# Editing a helical minibinder against a protein adenylyltransferase

The starting design is a 73-residue, three-helix minibinder modelled against a protein adenylyltransferase. All structures here are predictions, and every effect on binding is computed from them rather than measured.

Target sequence: MKKDEKIRSLKEILSHRNEIISIAKSHGADNIRIFGSFVRGEQTEDSDLDILADIDASRNLLDQVALIRELEDFLQIKIDIVEPECLHWYIKDKILHEAISL

Starting binder: DDEELREIFKEIAERKLRRLERYLKDFPKIVEEAEEIYEEFIREINEIDPSDRDRLVRVFTRFFKEFERLLKQ

Binder helix 1 lays Ile8, Phe9 and Ile12 along a target helix bearing Leu62, Val65, Ile68 and Arg69. Farther on, binder Arg15, Lys16 and Arg19 face an acidic patch around target Asp80. The binder's following loop sets Leu24 and Phe27 against target His88 and Tyr90, while Phe60 and Phe64 of its helix 3 cover target Leu61. Below, residues belong to the binder unless marked as the target's.

## Trial 1: Ile8Arg/Ile12Val/Asp26Leu/Leu71Pro

Ile8 rests on target Arg69, and Ile12 on target Val65 and Ile68. Loop residue Asp26 grazes target Tyr90, and Leu71 in helix 3 skims target Cys86 through Trp89. Predicted binding is far weaker, with no reliable placement of the binder. Arginine may repel target Arg69, valine may underfill the hydrophobic contact, and proline may distort helix 3.

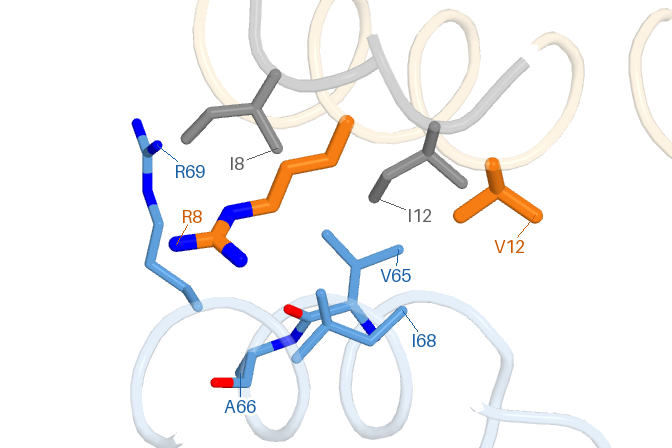
Ile8Arg/Ile12Val near target Val65, Ile68 and Arg69, with old side chains gray, new ones orange and target residues blue. Dashes in these pictures mark polar contacts in a single prediction; only those that persist from model to model count as bonds in the text.

## Trial 2: Phe27Trp/Phe60Ile

Phe27 lies against target His88, Trp89 and Tyr90, and Phe60 against target Leu61. The calculation disfavors the pair. Trp27 keeps the same partners, but Ile60 hardly reaches target Leu61. That thinner packing is a likely cause, though neither edit is tested alone.

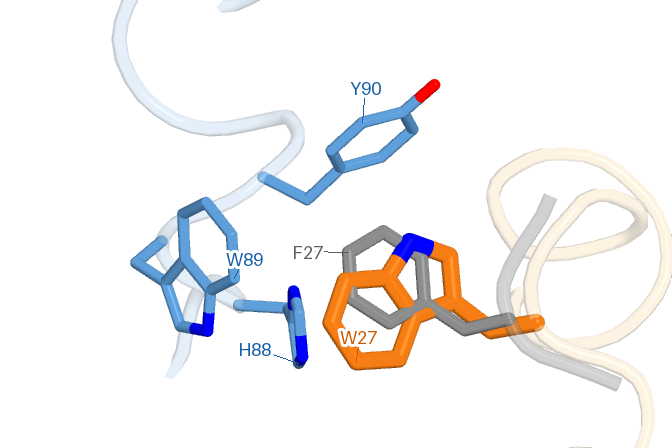
Phe27Trp beside target His88, Trp89 and Tyr90.

## Trial 3: Ile12Val/Phe64Leu/Glu68Pro/Lys72Ile

Ile12 meets target Val65 and Ile68. In helix 3, Phe64 covers target Leu61, Glu68 touches target Cys86 near target Glu83, and Lys72 brushes target Glu85. The set is predicted to weaken binding greatly, and no dependable complex emerges. Smaller hydrophobic side chains and a proline within the helix could both contribute.

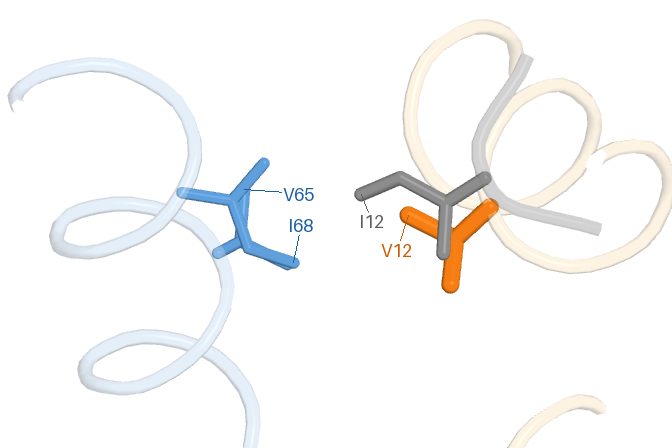
Ile12Val with target Val65 and Ile68.

## Trial 4: Arg15Ile/Arg18Lys/Arg19Lys/Asp26Pro

Arg15 forms a salt bridge with target Glu72 and a hydrogen bond to the backbone of target Ile79. Arg19 touches target Phe35 and pairs with target Asp80. Arg18 has no steady partner, and Asp26 grazes target Tyr90. Predicted binding is about unchanged, so the start remains the working design.

Ile15 lies against target Asp48, Lys78 and Asp80, Lys19 bridges target Asp50 and Asp80, and Pro26 rests on target Tyr90. These contacts may offset the loss of Arg15's polar bonds and of Ile30's contact with target His88.

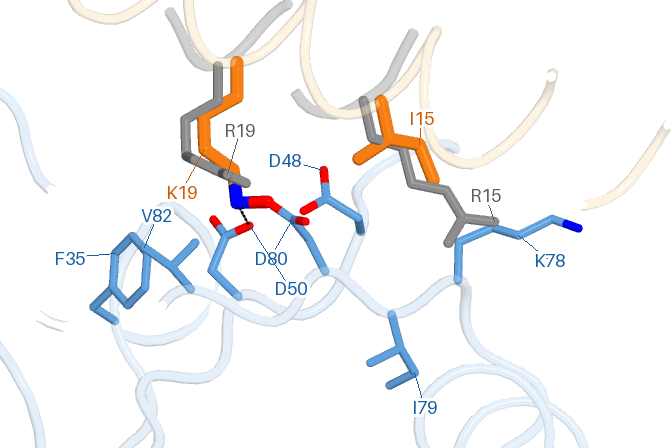
Arg15Ile/Arg19Lys among target Phe35, Asp48, Asp50, Lys78 and Asp80.

## Trial 5: Arg15Trp/Arg19His/Phe27Leu/Phe64Val

The two arginines pair with target Glu72 and Asp80, while Phe27 meets the target's aromatic loop and Phe64 covers target Leu61. The calculation strongly disfavors this variant and cannot place it reliably. Removing two positive charges while shrinking two hydrophobic side chains probably costs too much at once.

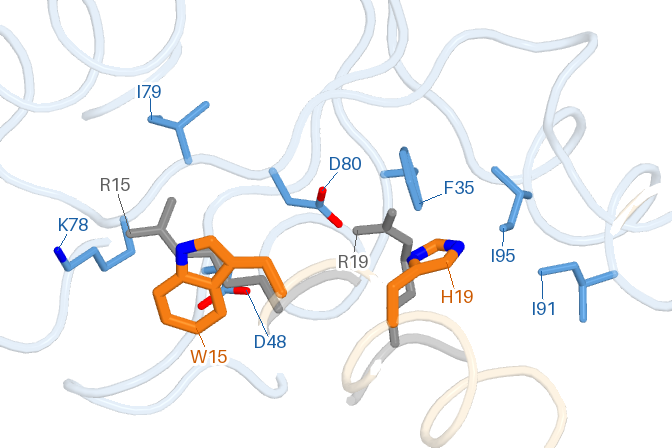
Arg15Trp/Arg19His near target Phe35, Asp48, Lys78 and Asp80.

## Trial 6: Ile8Leu/Arg19Lys

Ile8 touches target Arg69, and Arg19 contacts target Phe35 and Asp80. Predicted binding is stronger, and both edits enter the working design.

Leu8 reaches target Val65 as well as target Arg69. Lys19 forms salt bridges with target Asp50 and Asp80 and touches target Val82, while Lys16 settles against target Asp80. Leucine's shape may fit the target helix better, and lysine's compact charged tip may suit the clustered carboxylates. Their shares of the gain are unresolved.

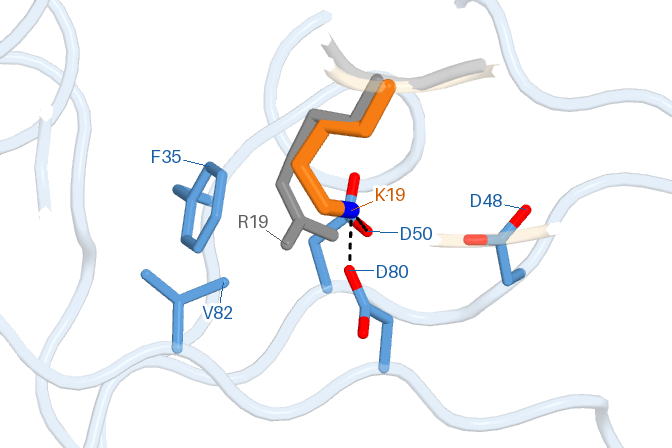
Arg19Lys with target Phe35, Asp48, Asp50, Asp80 and Val82.

## Trial 7: Ile12Phe/Gln73His

Ile12 sits on target Val65 and Ile68, and the terminal Gln73 makes a backbone hydrogen bond to target Trp89. These edits are predicted to weaken binding sharply, leaving the binder's position uncertain. Histidine could in principle keep a backbone bond, so crowding by the phenyl ring is the likelier, though unproven, cause.

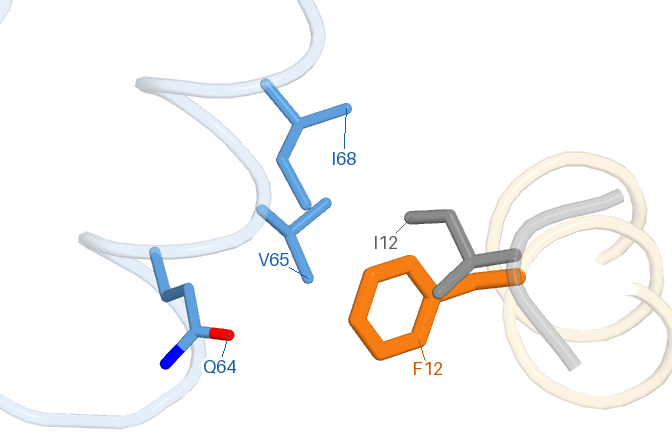
Ile12Phe beside target Gln64, Val65 and Ile68.

## Trial 8: Phe9Met/Tyr23Met

In helix 1, Phe9 covers target Leu62 and Val65, and Tyr23 lies on target Ile91 and Ile95. The calculation finds little difference, and neither edit is kept. Met23 retains both partners. Met9 only grazes target Leu62, but Leu5 now touches that residue and Thr61 reaches target Leu61, perhaps compensating.

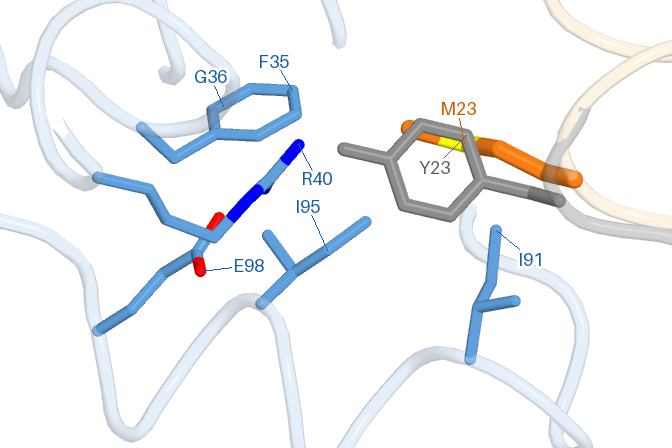
Tyr23Met near target Phe35, Arg40, Ile91 and Ile95.

## Trial 9: Leu8Met/Lys16Leu/Lys19Gly/Leu71Tyr

Leu8 touches target Val65 and Arg69, and Leu71 skims target Cys86 through His88. Both lysines pair with target Asp80, with Lys16 also bonding to the backbone of target Ile81 and Lys19 to target Asp50. Predicted binding is much weaker, with no trustworthy arrangement of the complex. Losing both lysines plausibly leaves the acidic patch uncompensated, and glycine may loosen helix 1.

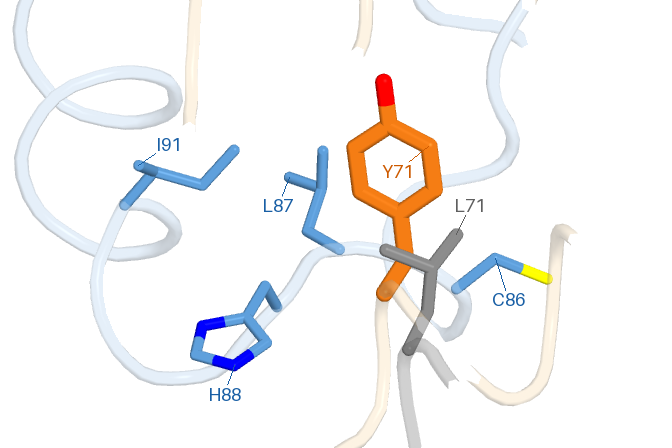
Leu71Tyr with target Cys86, Leu87, His88 and Ile91.

## Trial 10: Arg15Ile/Phe64Tyr

Arg15 pairs with target Glu72, leans on target Lys78 and bonds to the backbone of target Ile79. Phe64 covers target Leu61. The calculation favors the pair, and both edits are carried forward.

Ile15 nestles against target Asp48, Lys78 and Asp80. Tyr64 keeps target Leu61 and adds a hydrogen bond to target Gln64, although Phe9 loses target Leu62. A hydroxyl added without sacrificing the ring is an appealing explanation, but the isoleucine's packing may also matter.

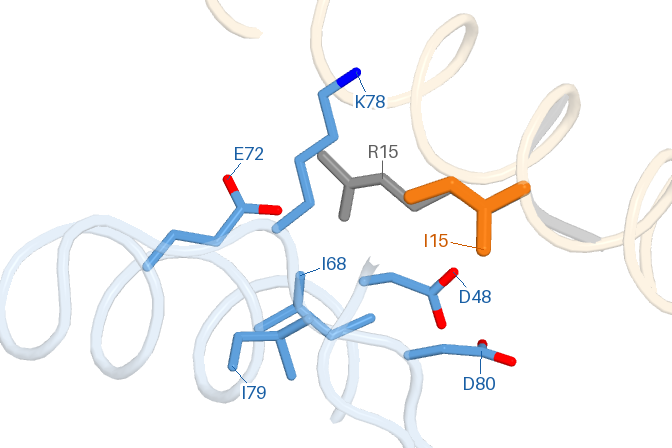
Arg15Ile among target Asp48, Glu72, Lys78, Ile79 and Asp80.

## Trial 11: Ile12Leu/Leu24Ser/Ile30Phe/Tyr64Trp

Ile12 contacts target Val65 and Ile68, and Leu24 contacts target His88 and Tyr90. Ile30 in helix 2 brushes target His88, while Tyr64 engages target Leu61 and Gln64. The set is heavily disfavored by the calculation, which yields no credible docking. Serine probably gives up loop packing, tryptophan lacks the tyrosine hydroxyl, and even leucine may fit position 12 poorly.

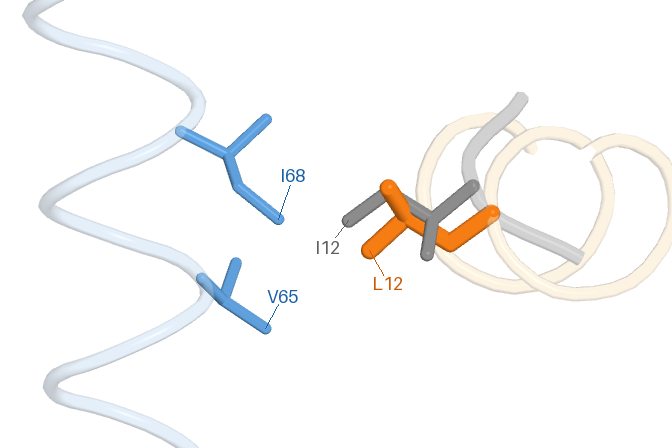
Ile12Leu beside target Val65 and Ile68.

## Trial 12: Glu4Asp/Phe9Lys/Lys16Arg/Glu68Asp

Glu4 in helix 1 pairs with target Arg69, and Phe9 touches target Val65. Lys16 holds target Asp80 and Ile81, and Glu68 rests on target Cys86. Predicted binding falls steeply, and the model is too uncertain to assign new contacts. Three edits preserve charge, so lysine on a hydrophobic surface is the obvious suspect, though altered reach elsewhere could also hurt.

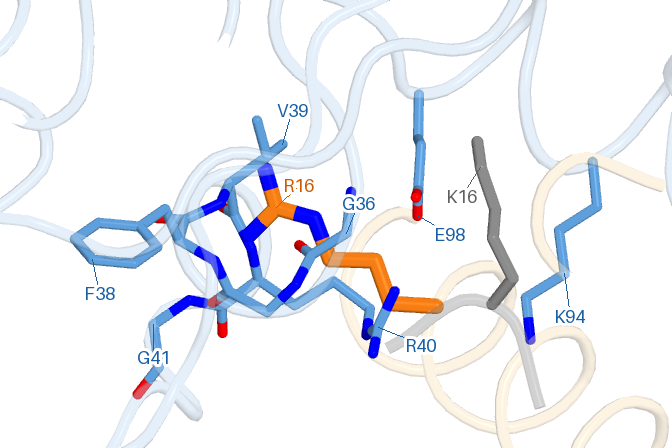
Lys16Arg, laid onto the working design's pose, with target Gly36 through Gly41, Lys94 and Glu98.

## Trial 13: Glu11Asp/Arg58Glu

Glu11 in helix 1 touches target Lys78 and sits near the similarly charged target Glu72. Arg58 in helix 3 has no lasting target contact. Predicted binding stays about level, and the working design is retained. Asp11 forms a salt bridge with target Lys78 and avoids the nearby acid, yet these attractive contacts bring no clear benefit.

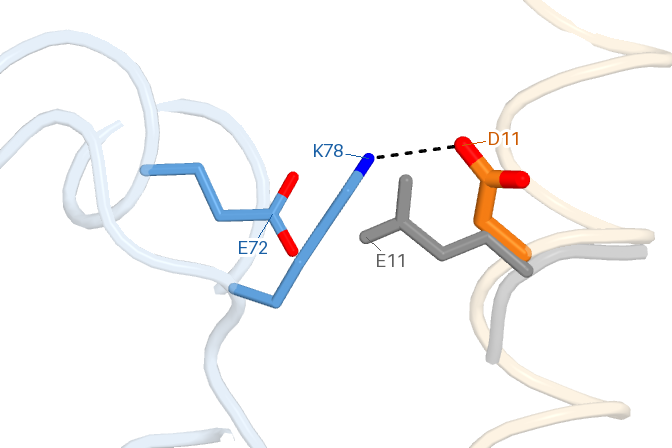
Glu11Asp with target Glu72 and Lys78.

## Trial 14: Glu21Arg/Lys65Asn

Neither Glu21 in helix 1 nor Lys65 in helix 3 consistently touches the target. The pair is predicted to weaken binding. The replacements also lack partners, but Lys19 loses its salt bridge to target Asp80 and Lys16 its packing there. Meanwhile Arg18 pairs with target Asp48 and Phe9 regains target Leu62. An indirect shift of helix 1 may be responsible.

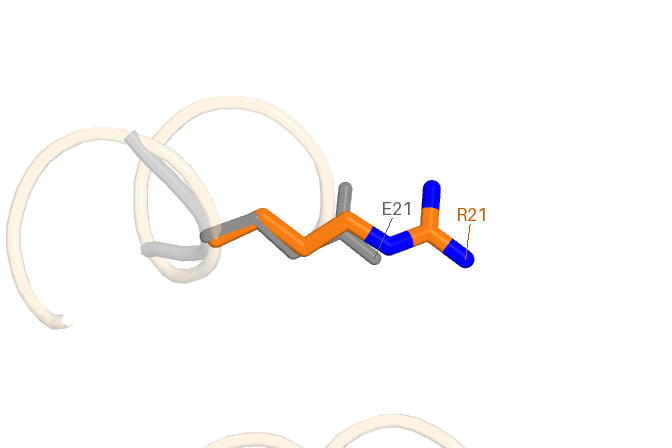
Glu21Arg, with no target residue near enough to be drawn.

## Trial 15: Tyr23Lys/Gln73Glu

Tyr23 lies on target Ile91 and Ile95, and the backbone of Gln73 bonds to target Trp89. Predicted binding is far weaker, and the binder finds no convincing position. Methionine is tolerated at position 23 in trial 8, suggesting that charge beside the isoleucines matters more than losing the ring. An effect of Glu73 cannot be excluded.

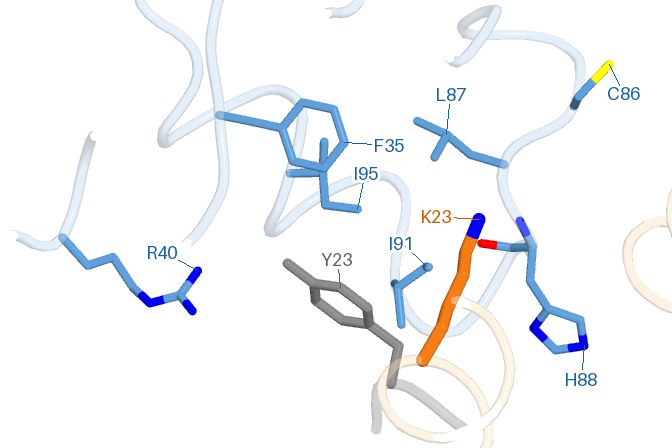
Tyr23Lys, laid onto the working design's pose, near target Phe35, Arg40, Ile91 and Ile95.

## Trial 16: Asp2Asn/Asp26Pro/Glu36Arg/Arg58Glu

Asp26 now touches and hydrogen-bonds to target Tyr90. Asp2, Glu36 and Arg58, one in each helix, have no steady target partners. The set is predicted to strengthen binding and joins the working design.

Pro26 rests on target Tyr90, while the other replacements stay clear of the interface. Phe9 recovers target Leu62, and Tyr23 loses target Ile95. Proline may stiffen the loop, but Asp26Pro and Arg58Glu each also appear in a neutral trial, and the contacts do not fully explain the gain.

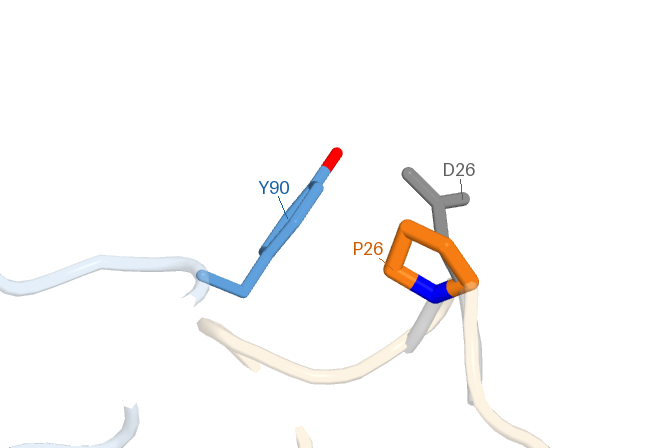
Asp26Pro beside target Tyr90.

## The design with Asp2Asn/Ile8Leu/Arg15Ile/Arg19Lys/Asp26Pro/Glu36Arg/Arg58Glu/Phe64Tyr

The best design combines trials 6, 10 and 16. The calculation favors it by a wide margin over the start and models its interface with confidence.

Final binder: DNEELRELFKEIAEIKLRKLERYLKPFPKIVEEAERIYEEFIREINEIDPSDRDRLVEVFTRFYKEFERLLKQ

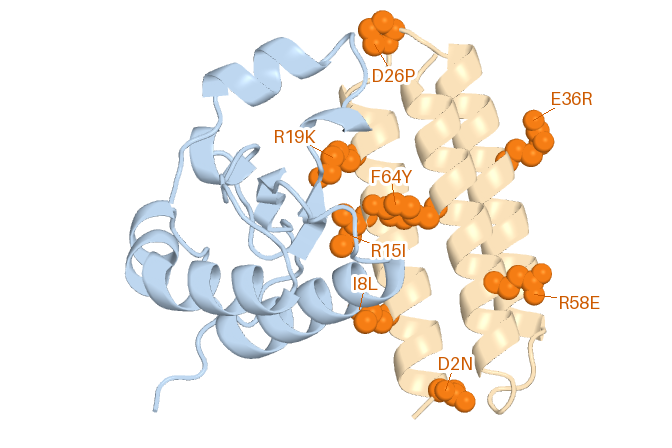
The whole final complex, with the target pale blue, the binder pale orange and side chains that differ from the start as orange spheres.

## What this target wants from a binder

The predictions favor hydrophobic cover for the target helix from Leu61 to Ile68, supplied by binder Leu8, Phe9, Ile12, Phe60 and Tyr64, whose hydroxyl can also reach target Gln64. Around target Asp80, they favor lysines at binder positions 16 and 19, with isoleucine sufficient at 15. Target Ile91 and the neighboring aromatic loop suit uncharged packing residues such as binder Tyr23, Leu24, Pro26 and Phe27.

The calculation disfavors variants that put proline in helix 3, place charge at positions 9 or 23, shrink the rings at 60 or 64, or remove both interface lysines. Every variant replacing Ile12 also fares badly, and even edits away from the interface can matter. Because all edits come in groups, these preferences are inferences about individual positions.